Mutations in a minibinder designed against a Brevibacillus recombinase domain

The starting design was a helical minibinder of 80 residues that lay with its first and third helices against the target, a resolvase/invertase-type recombinase catalytic domain-containing protein from Brevibacillus. Both the complexes and the binding outcomes described here came from computer modeling, not from measurement.

Target sequence: MVAVFIRTASDDFRKTERQMESYMPHVKNVAHKVYIEIDVKTIDSDRPGLSQLIADIEAGLVNKVICHSAERISRNPVELGKFMQLANQKNVPLVFAE

Starting binder sequence: STPKERRVLKELLEIFFEGYRLLRKGELDDKIVREIRRRVEGLDIGKNKDVKRALRSVNVVLVIYEFVKETQEDAKRANQ

In silico complex, binder last:
């Protein structure tokens, strides 16, 4: 199953529109599941979309991840590196739709 | 900010967080979205920047919903 990881700023719907447009070629007529995070400025460190995506990758449910860019996964290099290592271990390619 | 601006801001933030919660759960649908749009249409947005930003946040929820809705319809047709 293809995973679409969506992470957007909470106050810029025009950039959100462009991000959604960038995903369309990768999900047209393809069974997929979306994982959604809208960043709230004042804070949210719990990353529910990323956490669920990681759990589904670990469970072997994901065979490809579509996301906008690596920094949308995380701006923290340690967290990003751990994610990319997991995806590699599970043979899950990352496709950047930027 | 005025008391009116604070009430409008509070309403928009309530709409945003409720809509976002439902979107993450896959429980947002056209009926709820129509109600969200109706509630937003009843608000005087004005010029306050915090109110405008909260409105943009509601619009982010709606943009993602329309993407999810459209792509689920496409995936359904591909499986027929």

The binder's third helix made most of the contact. At one end, its Arg53, Arg56 and Ser57 met the target loop holding Ser10 and Asp11. In the middle, binder Asn59, Val60, Val63, Ile64, Phe67 and Val68 covered a largely hydrophobic surface formed by a target helix and the neighboring strands, and farther along binder Thr71 hydrogen bonded to target His32. From the first helix, binder Phe16, Phe17, Tyr20 and Leu23 lay along the target stretch from Ile36 to Val40.

Each new design was made from the working design, meaning the best one up to that point, and was compared with it. Mutations always refer to the binder.

The first design combined Phe16Tyr, Ser57Gly and Thr71Ile, and was predicted to be harmful. Binder Phe16 had rested on target Ile38 and Val40, Ser57 had hydrogen bonded to the backbone of target Ser10, and Thr71 had touched target Met24 and Val27 while bonding to His32. The mutant could not be placed reliably on the target. Isoleucine lacks threonine's hydroxyl and glycine tends to loosen a helix, but no single mutation could be blamed.

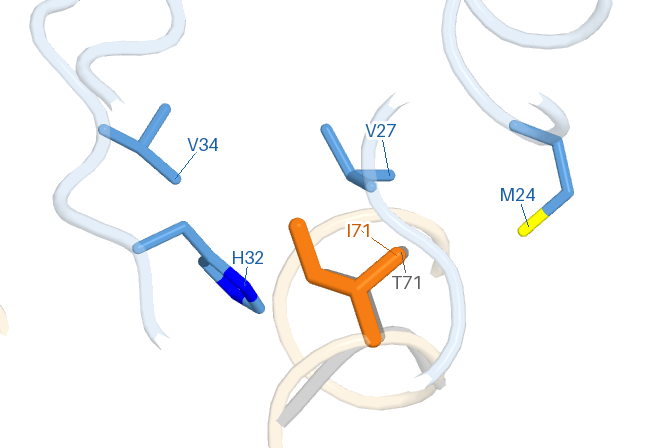
Thr71Ile is shown near target Met24, Val27, His32 and Val34, with the old side chain in gray, the new one in orange and target residues in blue. The close-ups each come from a single predicted structure, whose polar contacts are dashed; the discussion ignores those that don't recur across predictions.

Leu23Phe with Phe67Tyr was predicted to be harmless, with no clear gain either. Binder Phe23 kept the leucine's contact with target Ile36. Tyr67 gave up the phenylalanine's contacts with target Ile6, Tyr23 and Val27, stayed on Met20 and Met24, and reached Glu17 and Glu21, hydrogen bonding to the latter. Binder Thr71 also gained a bond to target Tyr23. New polar contacts may have offset the lost hydrophobic ones. The starting design remained the working design.

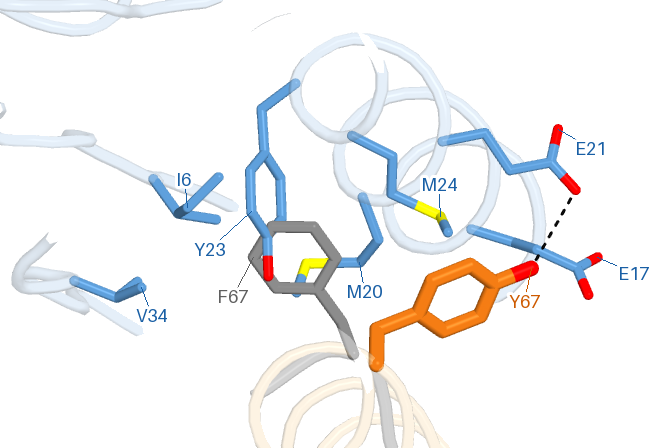
Phe67Tyr is shown among target Ile6, Glu17, Met20, Glu21, Tyr23 and Met24.

Phe67Leu alone was predicted to be harmful. The binder's phenylalanine had spanned target Ile6, Met20, Tyr23, Met24 and Val27, and with leucine the model settled on no dependable arrangement. Leucine is hydrophobic too, but it is smaller and lacks a flat ring, so it probably could not fill this broad patch as phenylalanine or tyrosine did.

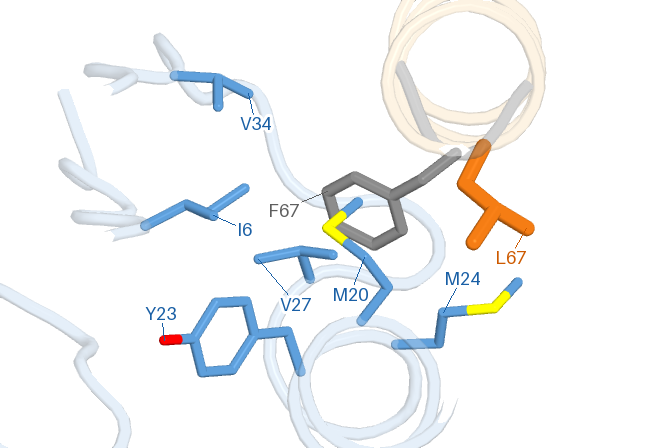
Phe67Leu is shown with target Ile6, Met20, Tyr23, Met24 and Val27.

The prediction for Leu23Tyr was that it would be very harmful. Binder Leu23 had leaned on target Ile36, and the tyrosine version had no trustworthy placement. Since phenylalanine had been tolerated here, albeit alongside another mutation, the ring itself seemed a less likely problem than the hydroxyl, which may have lacked a partner in these greasy surroundings.

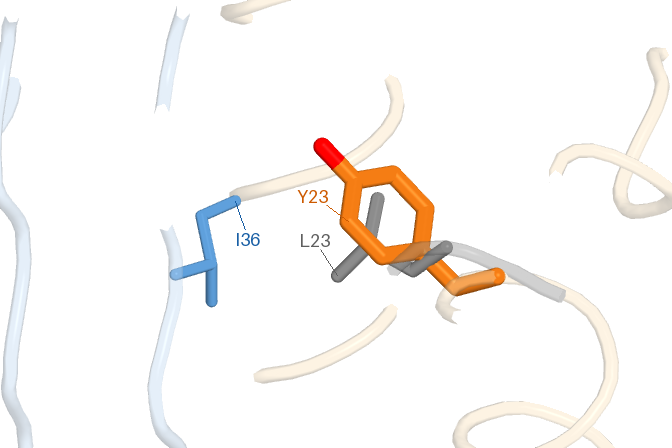
Leu23Tyr is shown beside target Ile36.

Together, Tyr20Trp, Arg53Ile and Val60Ser were predicted to be very harmful. Binder Tyr20 had lain against target Glu37 and Ile38 and bonded to the Ile38 backbone, Arg53 had met target Asp11, and Val60 had touched target Phe13 and Ile38. How the mutant would sit was left uncertain. It had lost a hydroxyl, a positive charge beside an acid and some hydrophobic bulk, and any of these could have mattered.

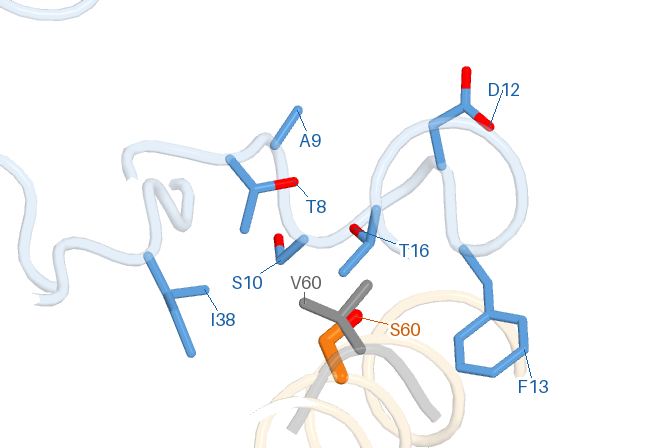
Val60Ser is shown near target Ser10, Phe13, Thr16 and Ile38.

A design carrying Arg53Gln and Val63Gly was predicted to be harmful. Binder Gln53 still reached target Asp11, though without a charge to complement it. Val63 had sat on target Thr16 and Glu17, whereas glycine only grazed Met20. Binder Arg56 also lost its close fit against target Asp11, and Phe67 its contact with target Val27. The missing charge and a gap in the middle of the helix were both plausible causes.

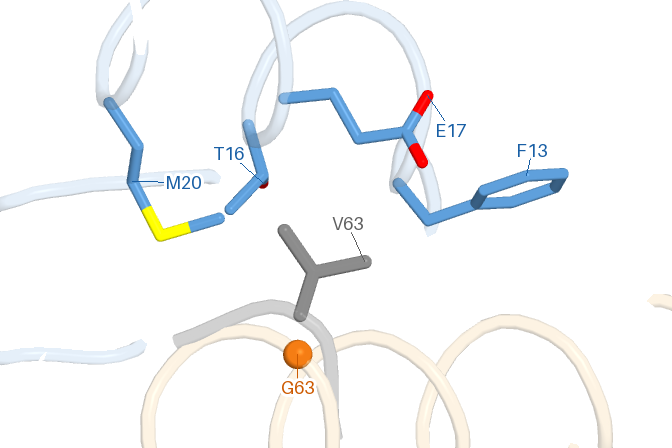
Val63Gly is shown facing target Phe13, Thr16, Glu17 and Met20.

On its own, Tyr20Leu was predicted to be very harmful. It removed the binder ring that had covered target Glu37 and Ile38, along with the hydrogen bond to the Ile38 backbone, and no reliable complex emerged. A purely hydrophobic side chain may have been a poor match for a strand edge with exposed polar backbone groups.

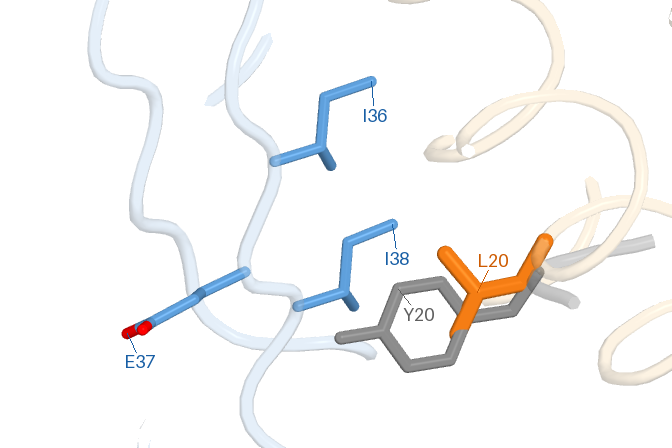
Tyr20Leu is shown alongside target Ile36, Glu37 and Ile38.

Asn59Lys was predicted to be helpful. Both the asparagine and the lysine rested against target Phe13, so no new partner accounted for the gain. Lysine's long aliphatic stem can lie against a ring, it favors a helix more than asparagine does, and its charge may have suited a part of the target that includes Asp11, Asp12 and Glu17. This became the working design.

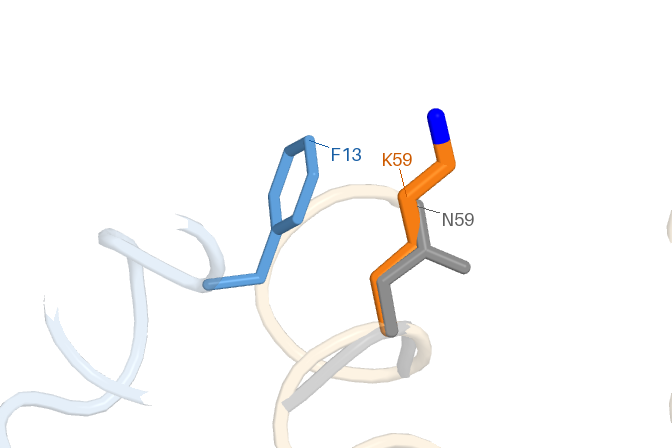
Asn59Lys is shown next to target Phe13.

Reversing that charge with Lys59Glu was predicted to be harmful. Binder Glu59 still touched target Phe13, and binder Val60 and Ile64 even gained contacts with target Thr16 and Met20, respectively. Glutamate is also comfortable in a helix, so the comparison suggested that positive charge was what suited this acidic neighborhood. Lys59 stayed.

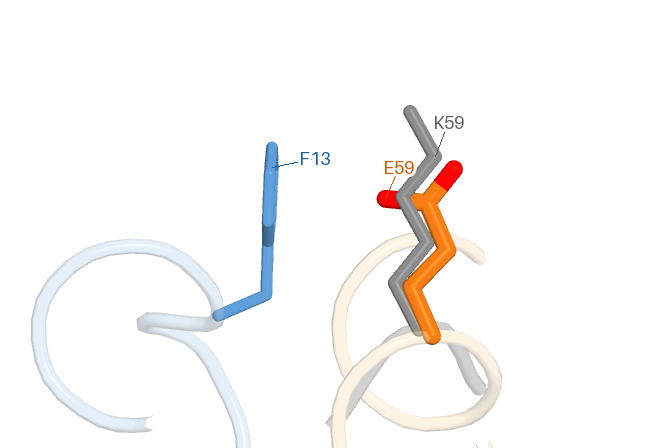
Lys59Glu is shown next to target Phe13.

The next mutation, Glu70Lys, was predicted to be helpful. Binder Glu70 had only brushed target Met24, and the lysine made no lasting contact with the target, although binder Gln72 now lay against target His32. Direct contacts did little to explain the gain. One possibility was a better long-range match to the target helix bearing Glu17 and Glu21. Lys70 joined Lys59 in the working design.

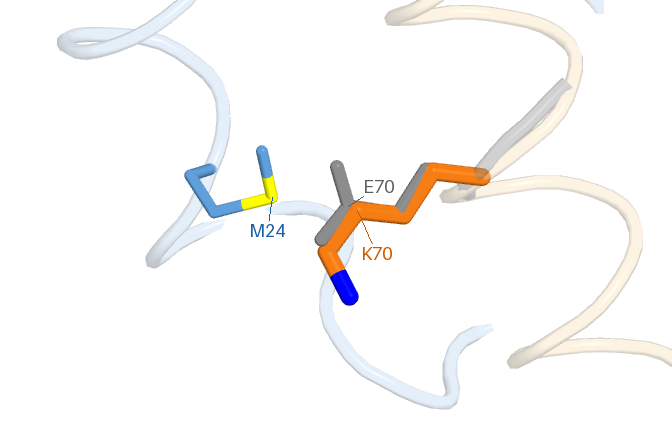
Glu70Lys is shown near target Met24.

Phe17Tyr and Tyr20Glu, made together, were predicted to be helpful. Binder Phe17 had been resting on target Val40 and Ile43, which the tyrosine only skimmed. Glu20 kept contact with target Ile38 but lost the contact with Glu37 and the backbone hydrogen bond. The thinner contacts did not explain the improvement, and neither mutation could be credited alone. The result did show that the ring and its bond at position 20 were dispensable in this setting, so the trouble with leucine may have been its lack of polarity. Both mutations were carried forward.

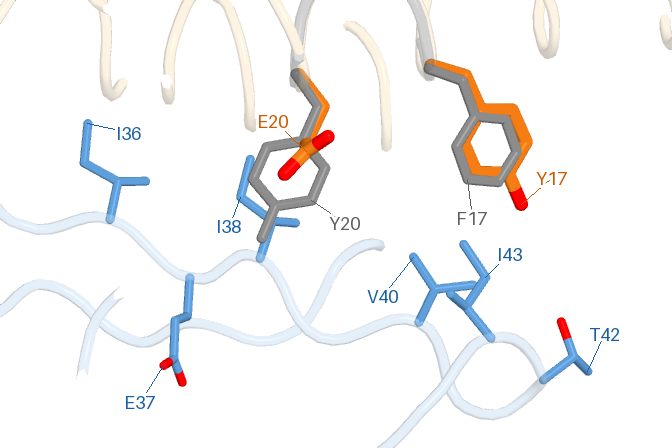
Tyr20Glu and Phe17Tyr are shown with target Glu37, Ile38, Val40 and Ile43.

The combination of Lys59Leu, Val63Lys and Val68Ala was predicted to be very harmful. Binder Leu59 stayed on target Phe13 and Ala68 on target Val34, while Lys63 reached target Phe13 and Met20 and formed a salt bridge with Glu17. Elsewhere, binder Arg56 came away from target Phe13, Val60 from target Ile38 and Ile64 from target Ile6. The long lysine may have pried the helix off the hydrophobic surface, though the lost charge at 59 and the smaller side chain at 68 could also have contributed. The new salt bridge did not rescue the design.

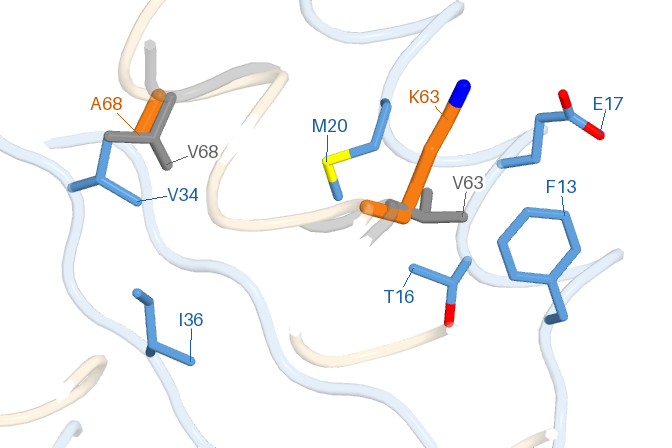
Val63Lys and Val68Ala are shown with target Phe13, Thr16, Glu17, Met20 and Val34.

Pairing Ile64Leu with Thr71Ser was predicted to be harmful. Binder Leu64 kept target Thr16 and Ile38 but traded Ile6 and Ile36 for Thr8 and Met20. Ser71 preserved the hydrogen bond to target His32 while losing the contacts with Met24 and Val27, presumably for want of threonine's methyl group. Both substitutions were conservative, yet each gave up hydrophobic partners that the original branched side chain had reached.

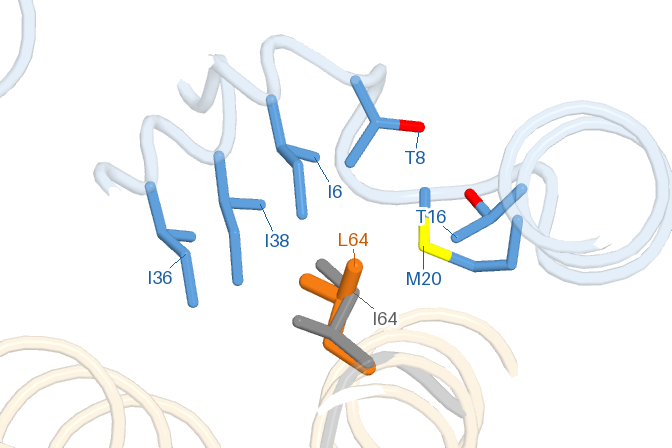
Ile64Leu is shown among target Ile6, Thr8, Thr16, Met20, Ile36 and Ile38.

Lys59Glu, Phe67Ile and Ala75Pro in one design were predicted to be very harmful, and the model could not dock it with confidence. Binder Lys59 had lain on target Phe13, Phe67 had filled the patch around target Met20 and Met24, and Ala75 had lightly touched the target from Asn29 to His32. The design repeated an unfavorable charge reversal, again removed the ring at 67, and put a proline into a helix. Their separate shares were unknown.

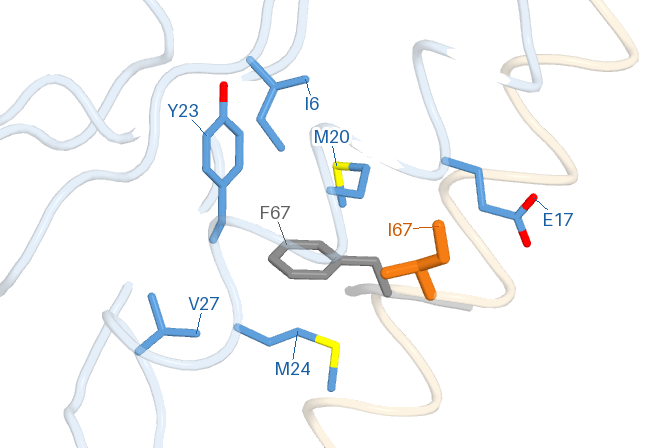
Phe67Ile is shown with target Ile6, Met20, Tyr23, Met24 and Val27.

A design with Lys31Arg, Leu55Ala and Val60Thr was predicted to be helpful. Binder positions 31 and 55 made no sustained target contact before or after. Thr60 exchanged the valine's contacts with target Phe13 and Ile38 for Ser10 and Thr16, and hydrogen bonded to the Ser10 backbone. Binder Phe16 and Ser57 also closed up against target Ser10. Threonine keeps valine's branched shape while adding a hydroxyl, which offered a plausible explanation, but the other mutations could have acted through the binder's own fold. All three entered the working design.

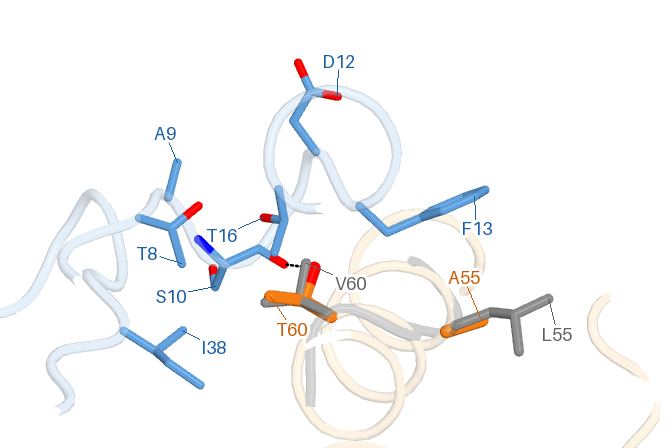
Val60Thr and Leu55Ala are shown with target Ser10, Phe13, Thr16 and Ile38.

Leu23Met was predicted to be very harmful. The methionine still touched target Ile36, but binder Val63 lost target Thr16, and both Ile64 and Phe67 lost target Ile6. A change in the first helix had thus disturbed the third. This suggested that position 23 helped set the fit of both helices, a job perhaps done better by leucine or phenylalanine than by a slender, flexible methionine.

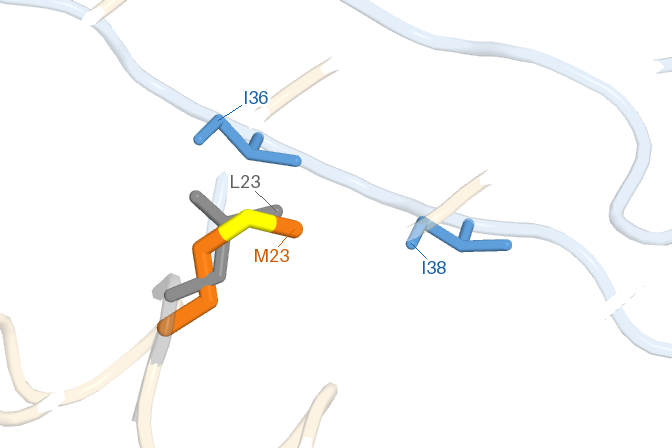
Leu23Met is shown near target Ile36 and Ile38.

Adding a carbon through Val61Ile was predicted to be harmful. Either binder side chain made only glancing contact with target Ile38, so the interface offered no clear reason. The extra bulk may have crowded the binder's own interior.

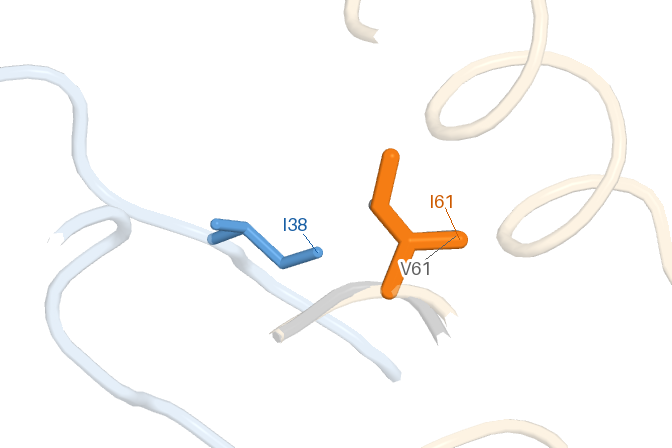
Val61Ile is shown near target Ile38.

Glu20Asp together with Ser57Leu was predicted to be very harmful. The shorter binder Asp20 scarcely reached target Ile38. Leu57 lost the serine's hydrogen bond to the target Ser10 backbone and lay against Asp11 and Val40 instead. Binder Arg56 gained a salt bridge with target Asp11, but Phe16 and Thr60 lost their close fit with target Ser10, and Ile64 lost target Ile6. The bulky leucine may have pushed the loop away, although its effect was not separated from that of the aspartate.

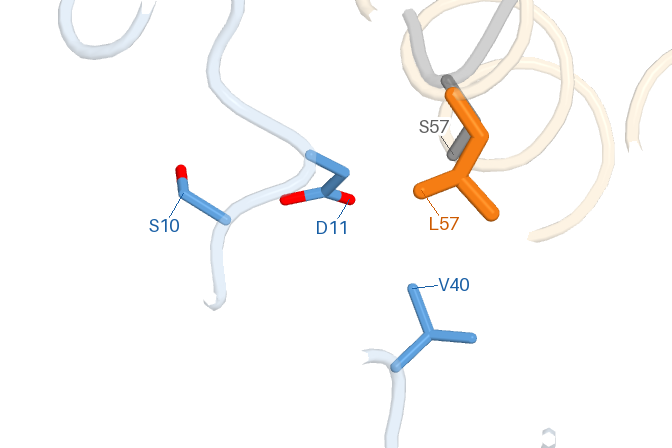
Ser57Leu is shown with target Ser10, Asp11 and Val40.

The best design overall carried Phe17Tyr, Tyr20Glu, Lys31Arg, Leu55Ala, Asn59Lys, Val60Thr and Glu70Lys. It was predicted to bind far better than the starting design, and its interface was modeled with confidence. In that model, binder Arg53 formed a salt bridge with target Asp11, and binder Gln72 hydrogen bonded to target His32.

Final binder sequence: STPKERRVLKELLEIFYEGERLLRKGELDDRIVREIRRRVEGLDIGKNKDVKRAARSVKTVLVIYEFVKKTQEDAKRANQ

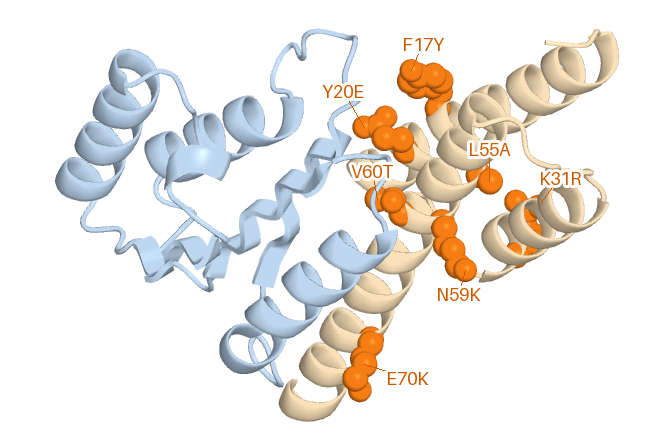
The whole final complex is shown with the target in pale blue, the binder in pale orange and the side chains that differ from the start as orange spheres.

For this target, the predictions favored a closely fitted hydrophobic center. That meant an aromatic ring at binder position 67 over target Met20 and Met24, with Val63, Ile64 and Val68 around it, Phe16 on target Ile38 and Val40, and leucine or perhaps phenylalanine at 23 against target Ile36. Around the center, the best design used small hydroxyl side chains, with Ser57 and Thr60 at the target Ser10 backbone and Thr71 at target His32, though these were only varied in combination with other positions. Lysine was favored at binder positions 59 and 70, the best design kept Arg53 and Arg56 beside target Asp11, and position 20 accepted tyrosine or, paired with Tyr17, glutamate.

The predictions argued against leucine at binder position 20 or 67, tyrosine or methionine at 23, glutamate at 59 and isoleucine at 61. Less certainly, they discouraged glycine or proline in the third helix and bulky replacements at 57 or 63. Designs that pulled binder Ile64 away from target Ile6 were predicted to fare worse, even when they gained a salt bridge elsewhere.